User: How does a small binder get a grip on a surface that mixes flexible methionines and other greasy side chains with positively charged arginine and lysine? That is the problem at this site on the Rho-GAP domain of human Rho GTPase-activating protein 21.

The target sequence is: VRLDDCPPAHTNRYIPLIVDICCKLVEERGLEYTGIYRVPGNNAAISSMQEELNKGMADIDIQDDKWRDLNVISSLLKSFFRKLPEPLFTNDKYADFIEANRKEDPLDRLKTLKRLIHDLPEHHYETLKFLSAHLKTVAENSEKNKMEPRNLAIVFGPTLVRTSEDNMTHMVTHMPDQYKIVETLIQHHDWFF

The starting design, a 63-residue minibinder, is: MREEIERNLAEMERLLEEFGFTEEYEPKIRIMRYEHKRGGEREWRKVRDAQRLFIQIFRELLQ

In silico complex, binder last:
């Protein structure tokens, strides 16, 4: 399902409801959970919940026992972004983001990244802003949860900043760019948004 | 060169399992395994170099 076709959050029509729910549950229940986003959920539980969500989101009850496993919740969020037909940072801007990250001058790099982010389609921009704020909040609790900006960026980088182009060399050589872009967003959230 | 590539495949899987991000990076390992099976020496060299960088990245992260 395309990002702009997802059922929207009640508080912001540009953000998918599933993103809103998962981020809020992690913030309510998991900010001190060691290894949040790093520990995978049970695959059968993830698949079962995805099947229920695909049937309709109108009757989601977050007090239900299936919504109590933080590893399943975090895996659902990661899976949502991984399965988007158009990546959050978009395929069209992928090369521009990699090139921007490679600028040697730190200020030029930050300004270029900010320009690219603000040029994203509205659903992509608003969802990224929301996710980045969430990841910043998680990272602010890293003394307890052990997930610093670098750790979160390693989780989300290849999922958010990706390309459909088939190039094995770039697949790995761009990995540091992918996570550094996301790490930079988390560290400088207030600058970018 | 083939022996190093096989060892590096196993090491990448071990590092990802220890780090906990297998689903996020497993597709990359799968691609390298595919290319390894039928590639020529030039492709094997590209796979080996990619593996070394991948391993370096994750070893630094686990420290």

Model: It has to cover nonpolar surface without burying charges that lack a partner, and it meets the target mainly through helices 2 and 3. All structures and outcomes here are computed predictions, with no binding measured. Each round is compared with the best design so far, and its edits are dropped unless I say they are kept.

User: Does editing binder Phe19 to Asp reduce the hold on the target?

Model: No, the predicted hold is about the same. In helix 1, Phe19 rests against target Arg38 and hydrogen-bonds to it through the backbone. Asp keeps that bond and replaces the packing with a salt bridge, apparently an even trade.

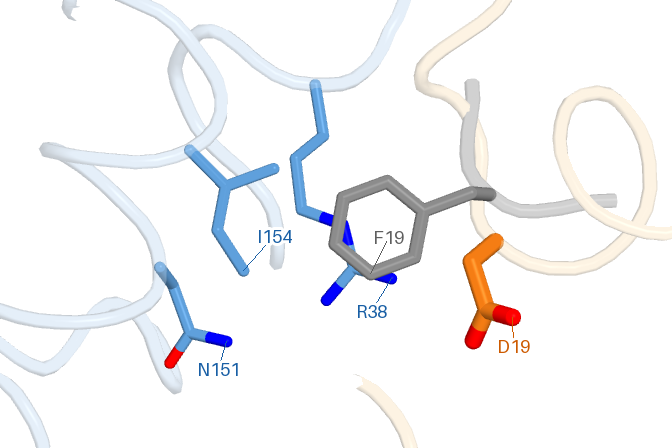
Phe19 to Asp near target Arg38, Asn151 and Ile154, with the old side chain gray, the new one orange and target residues blue. These views use one predicted model apiece and draw its polar contacts as dashes; some don't hold up in repeat predictions, and the text doesn't count them.

User: Does binding survive Phe21 to Gln intact?

Model: No, it is predicted to weaken. Phe21, in helix 2, lies against target Arg38, Ile154 and Val155, and with Gln the binder cannot be placed reliably. A polar amide probably suits this largely greasy patch poorly.

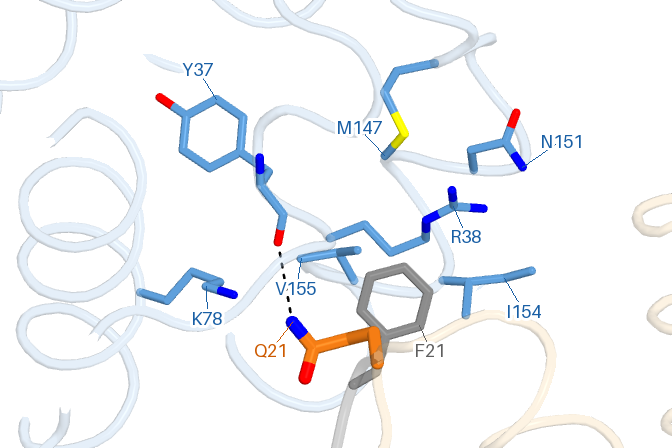
Phe21 to Gln, with target Arg38, Ile154 and Val155 among the surrounding residues.

User: Pick the word for binding with Glu24 to Thr: stronger or weaker?

Model: Probably weaker, though the prediction leaves some doubt. This helix 2 position gives up a salt bridge to target Lys78 and instead touches target Val155 and Pro158. The new packing may not repay the lost charge pair.

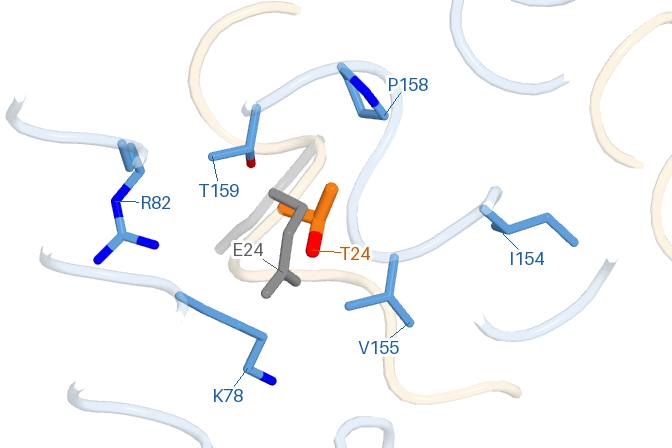
Glu24 to Thr beside target Lys78, Arg82, Val155 and Pro158.

User: How would Glu35 to Leu with Lys46 to Ile change engagement with the target?

Model: The pair weakens predicted engagement. In helix 2, Glu35 leans on target Met168, which Leu only grazes. In helix 3, Ile46 settles against target Thr169, Val172 and Thr173, where Lys made little contact. However, binder Val47 and Leu53 lose packing on the target, which may outweigh that gain.

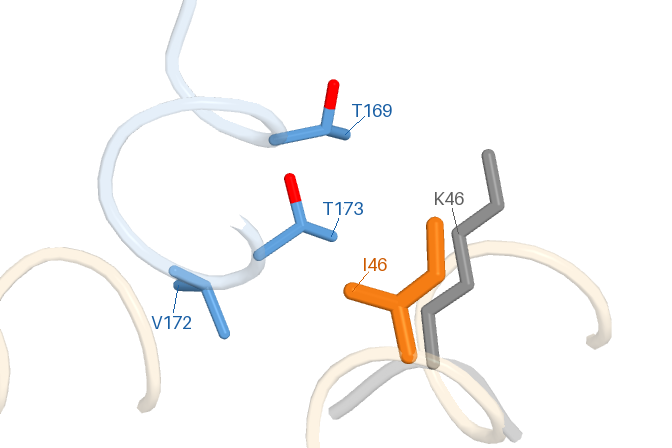
Lys46 to Ile near target Thr169, Val172 and Thr173, with the old binder laid onto the new pose.

User: Would Tyr25 to Asp bind any differently from the best design so far?

Model: Yes, far more weakly in the prediction. Tyr25, in helix 2, hydrogen-bonds to the backbone of target Ile154 and nestles among target Ile154, Pro158 and Met175. With Asp, no dependable binding arrangement emerges. A short, charged side chain presumably supplies neither the reach nor the nonpolar surface.

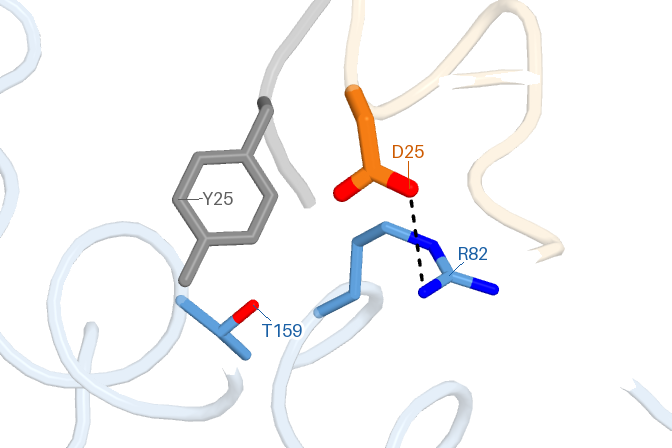
Tyr25 to Asp near target Arg82 and Thr159, with the old binder overlaid on the new pose.

User: How would Leu53 to Tyr change the interaction?

Model: It is predicted to weaken it greatly. Leu53, in helix 3, sits against target Val172 and Thr173, whereas the Tyr variant has no well-defined position on the target. The larger ring may not fit, though there are no reliable contacts to confirm that.

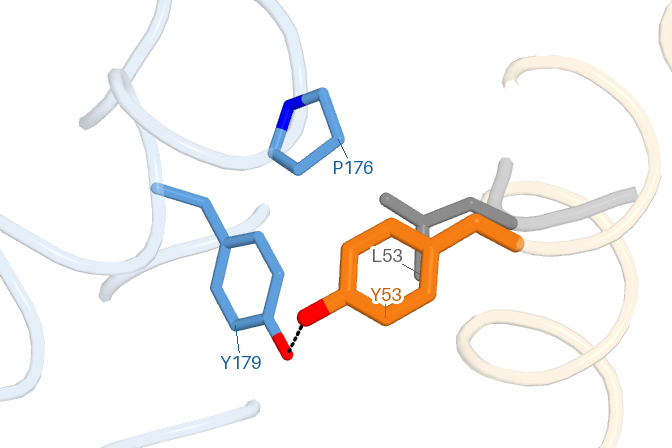
Leu53 to Tyr near target Pro176 and Tyr179, with the old binder superimposed on the new pose.

User: Does Phe54 to Leu loosen the binder's hold?

Model: Yes, the modelled hold is reduced. Either side chain reaches target Met175 from helix 3, but the binder shifts. Its Phe21 leaves target Arg38 and Ile154, and its Glu24 loses the salt bridge to target Lys78. The Phe54 ring may help set how the whole binder sits.

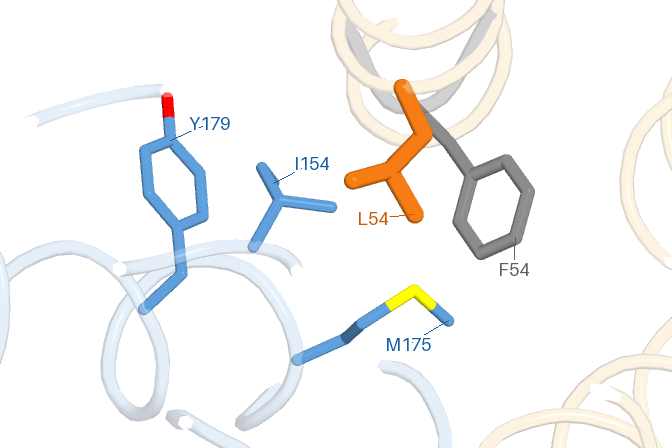
Phe54 to Leu near target Ile154, Met175 and Tyr179, with the old binder laid onto the new pose.

User: Does binding come through Ala50 to Arg intact?

Model: No, computed binding weakens. Ala50, in helix 3, touches target Val172. Arg lies against target Met168 instead, and binder Val47 loses its own contact there. A long, charged side chain seems awkward among these nonpolar groups.

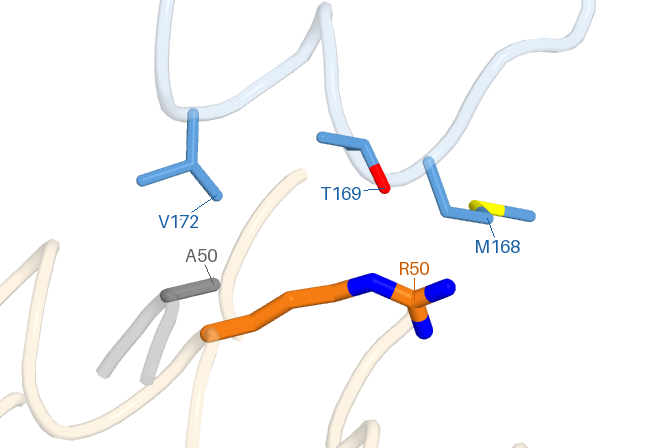
Ala50 to Arg beside target Met168, Thr169 and Val172.

User: Take Lys28 to Gly, Ile31 to Phe and Phe54 to Trp together: stronger or weaker?

Model: Weaker, as modelled. In helix 2, Lys28 lies along target Met171 and Met175 and hydrogen-bonds to the Met171 backbone, while Gly hardly reaches the target. Binder position 31 trades target Met171 for Met168. Trp54 keeps target Met175 and adds packing and a hydrogen bond at target Val172. The loss cannot be assigned to any one edit.

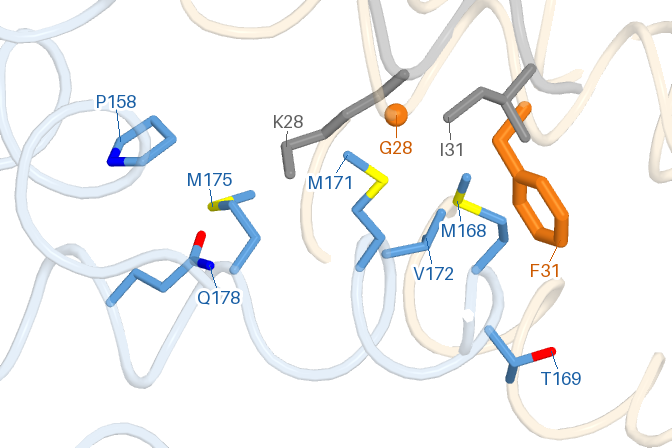
Lys28 to Gly and Ile31 to Phe, with target Met168, Met171, Val172 and Met175.

User: What would Lys28 to His plus Ala50 to Arg do to engagement?

Model: Predicted engagement becomes far weaker. The original residues touch target Met171, Met175 and Val172, but the variant finds no convincing placement. Arg50 alone does less harm, so His28 probably adds to the damage, perhaps because it lacks lysine's long, flexible chain.

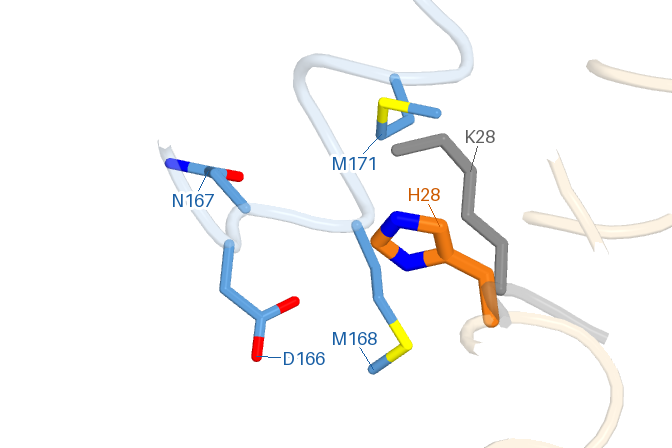
Lys28 to His near target Asp166, Met168 and Met171, with the old binder overlaid on the new pose.

User: Would Phe19 to Leu, Phe21 to Leu and Leu61 to Met make the design bind any differently?

Model: Yes, it is predicted to bind far more strongly, and all three edits are kept. Leu19 still touches target Arg38, without the backbone hydrogen bond, and Leu21 retains only target Val155. In helix 3, Met61 keeps target Ile154 and exchanges Arg150 for Asn151.

The binder also shifts, so that its Lys28 hydrogen-bonds to target Gln178 and its Met32 reaches target Met175. Replacing the rings with smaller nonpolar side chains may let the helices seat better, but no edit is isolated here.

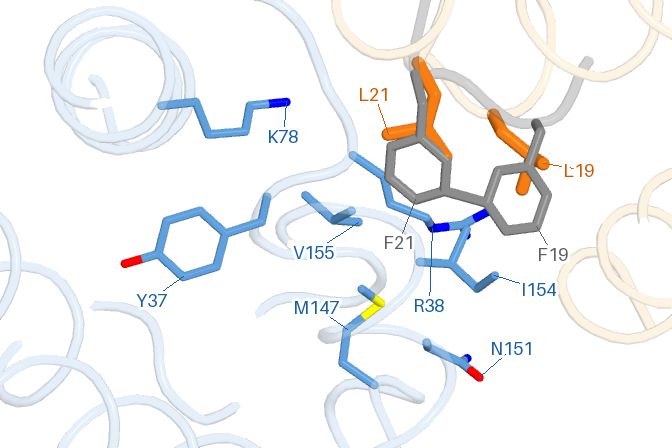
Phe21 to Leu and Phe19 to Leu, with target Arg38, Asn151, Ile154 and Val155.

User: How would Ile31 to Ala change that design's interaction with the target?

Model: It is expected to strengthen it, so Ala31 joins the best design so far. Like Ile, Ala touches target Met168 and Met171. Nearby, binder Glu35 gains packing on target Met168 and hydrogen bonding to Thr169, although binder Lys28 loses its bond to the target Met171 backbone. Less bulk may let this part of helix 2 settle more comfortably.

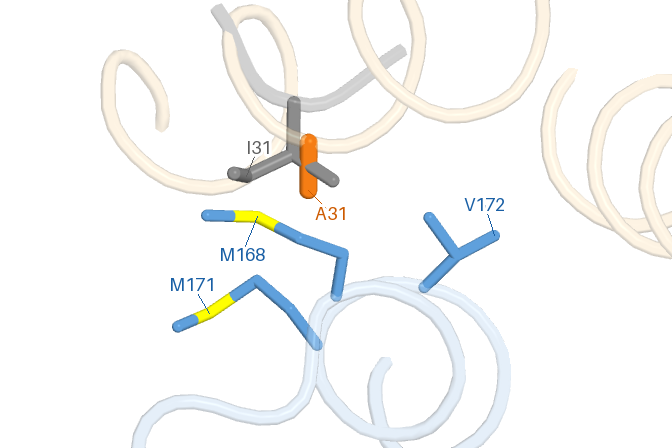
Ile31 to Ala facing target Met168, Met171 and Val172.

User: Does combining Leu21 to Phe, Val47 to Trp and Ala50 to Met reduce the hold?

Model: Yes, the predicted hold drops sharply. Phe21 regains target Arg38 and Ile154. In helix 3, Val47 and Ala50 reach only target Val172, the latter faintly, whereas Trp47 extends to target Thr169 and Thr173, and Met50 to Thr173, Met175 and Pro176. Yet binder Glu23, Ala31 and Glu35 each lose contact of some kind. The combined bulk may disturb how helix 2 sits.

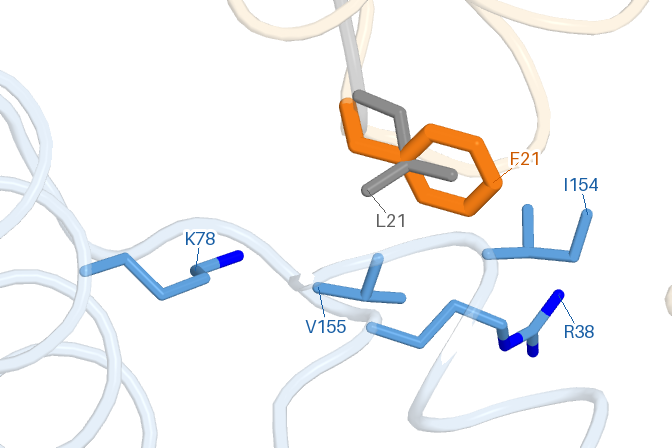
Leu21 to Phe beside target Arg38, Lys78, Ile154 and Val155.

User: Does binding survive Tyr25 to Met intact?

Model: No, modelled binding is far weaker. Met only brushes target Pro158 and Met175, the hydrogen bond to the target Ile154 backbone is gone, and the binder sits differently. Together with the Asp result, this suggests that the position needs tyrosine's ring, its hydroxyl or both.

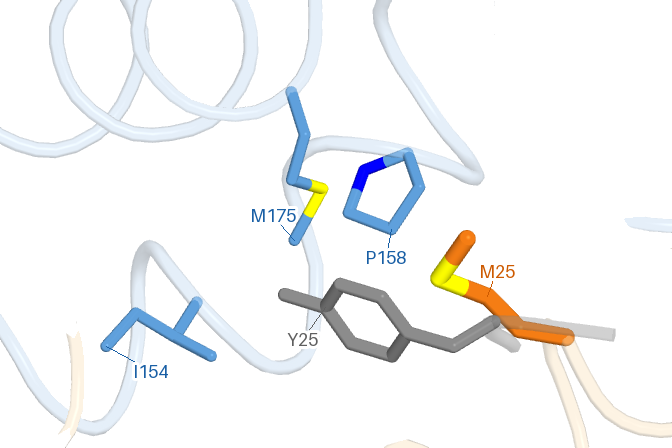
Tyr25 to Met with target Ile154, Pro158 and Met175.

User: Which word fits binding after Val47 to Glu: stronger or weaker?

Model: Weaker, by a large predicted margin. Val47 rests on target Val172, while Glu finds no lasting partner. The binder shifts, and its Glu23 loses the salt bridge to target Arg82. A carboxylate is costly to pull out of water, which may make it a poor neighbor for this nonpolar patch.

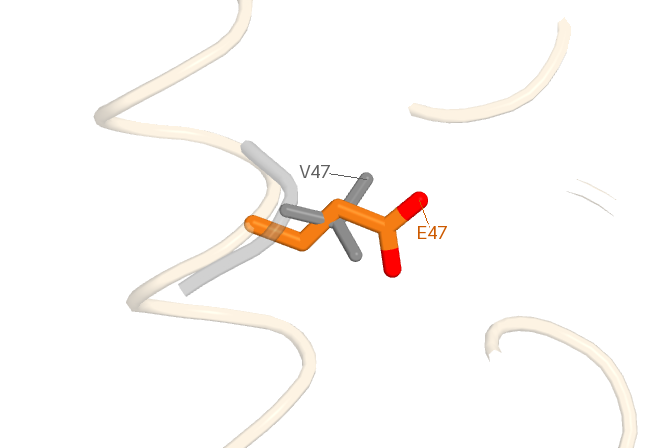
Val47 to Glu, with the old binder laid onto the new pose and no target residue close enough to draw.

User: How would Glu35 to Leu with Lys46 to Ile change engagement when made on the best design so far?

Model: The pair slightly strengthens predicted engagement, and both edits are kept. Leu35 gives up hydrogen bonding to target Thr169 but covers target Val172 as well as Met168. Ile46 keeps target Thr173 and adds Val172, which binder Val47 no longer touches. The same pair is unfavorable in the starting design, so its value seems to depend on how the intervening edits position the helices.

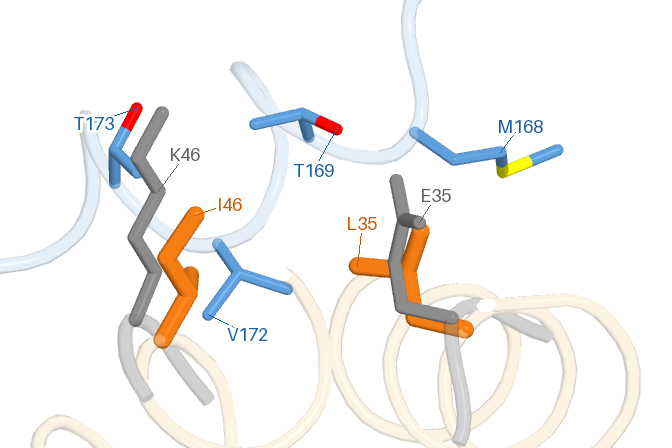
Glu35 to Leu and Lys46 to Ile around target Met168, Thr169, Val172 and Thr173.

User: Would editing the binder's own Arg38 to Asn make it bind any differently?

Model: No, essentially no differently in the prediction, so Arg stays. Neither side chain makes a consistent contact with the target from this helix 2 position. Binder Glu24 loses a salt bridge to target Arg82, at no evident cost.

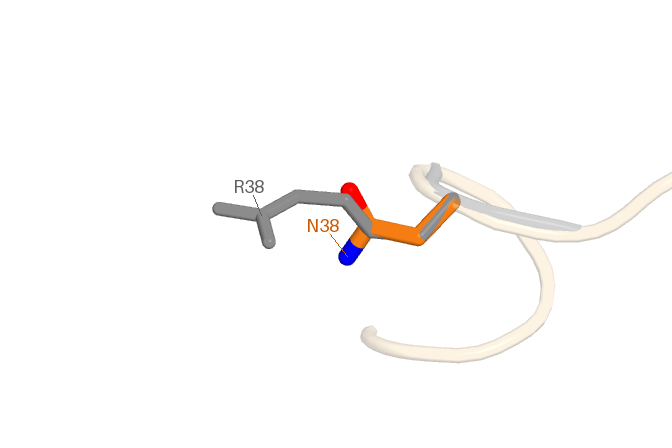
Binder Arg38 to Asn, with no target residue near enough to draw.

User: How would Leu19 to Glu with Met61 to His change the interaction?

Model: It would weaken it greatly, according to the prediction. Glu19 stays against target Arg38 and adds a salt bridge. His61 keeps target Ile154 but trades packing on Arg38 and Asn151 for packing on Arg150 and hydrogen bonds to Arg150 and Asn151. Elsewhere, binder Met32 leaves target Met175. The new polar contacts may not repay the cost of shedding water, though the two edits cannot be separated.

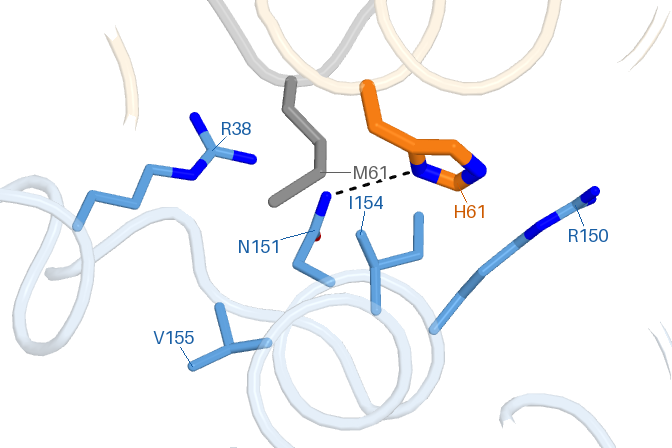
Met61 to His among target Arg38, Arg150, Asn151 and Ile154.

User: Does Met32 to Tyr reduce the hold?

Model: Yes, the computed hold is slightly reduced. Both side chains reach target Val172 and Met175 from helix 2, but with Tyr, binder Pro27, Ile46 and Leu53 lose touch with target Met171, Thr173 and Pro176, respectively. A rigid ring may adapt less readily than methionine.

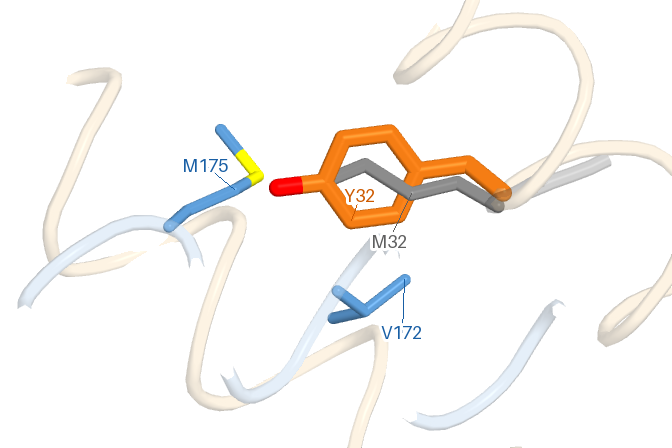
Met32 to Tyr against target Val172 and Met175.

User: Which design is best overall, and what does this target want from a binder?

Model: The best design carries Phe19 to Leu, Phe21 to Leu, Ile31 to Ala, Glu35 to Leu, Lys46 to Ile and Leu61 to Met. It is predicted to bind far better than the start, with a confidently modelled interface.

Its sequence is: MREEIERNLAEMERLLEELGLTEEYEPKIRAMRYLHKRGGEREWRIVRDAQRLFIQIFREMLQ

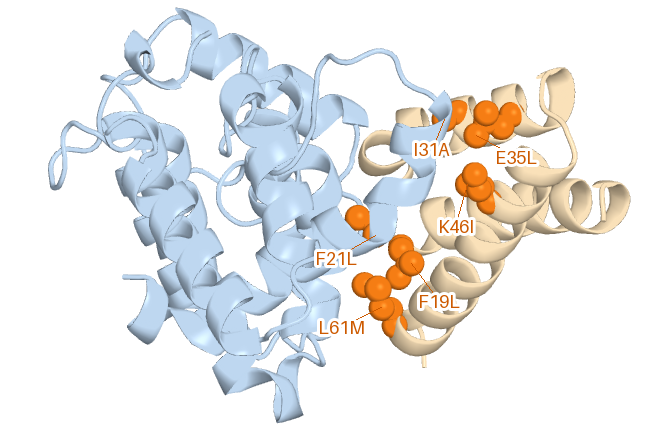
The whole final complex, with the target pale blue, the binder pale orange and side chains that differ from the start as orange spheres.

The predictions favor a nonpolar core built on binder Tyr25 and Phe54, which cover target Ile154 and Met175, with Tyr25 also hydrogen-bonding to the backbone. Along the target stretch from Met168 to Pro176, they favor long, flexible Lys28 and Met32, small Ala31 and Ala50, and aliphatic Val47 and Leu53 on the binder. Binder Leu19, Leu21 and Met61 are favored as a group, and Leu35 with Ile46 helps slightly once the other kept edits are present. Acidic binder residues Glu23, Glu24 and Glu60 pair with target Arg82 and Arg150.

The predictions argue against replacing binder Tyr25, shrinking Phe54, or putting Gln at 21, Glu at 47, Arg at 50 or Tyr at 53. Extra bulk or new polar bonds do not guarantee better predicted binding, so each edit is best judged by how the whole binder sits afterward.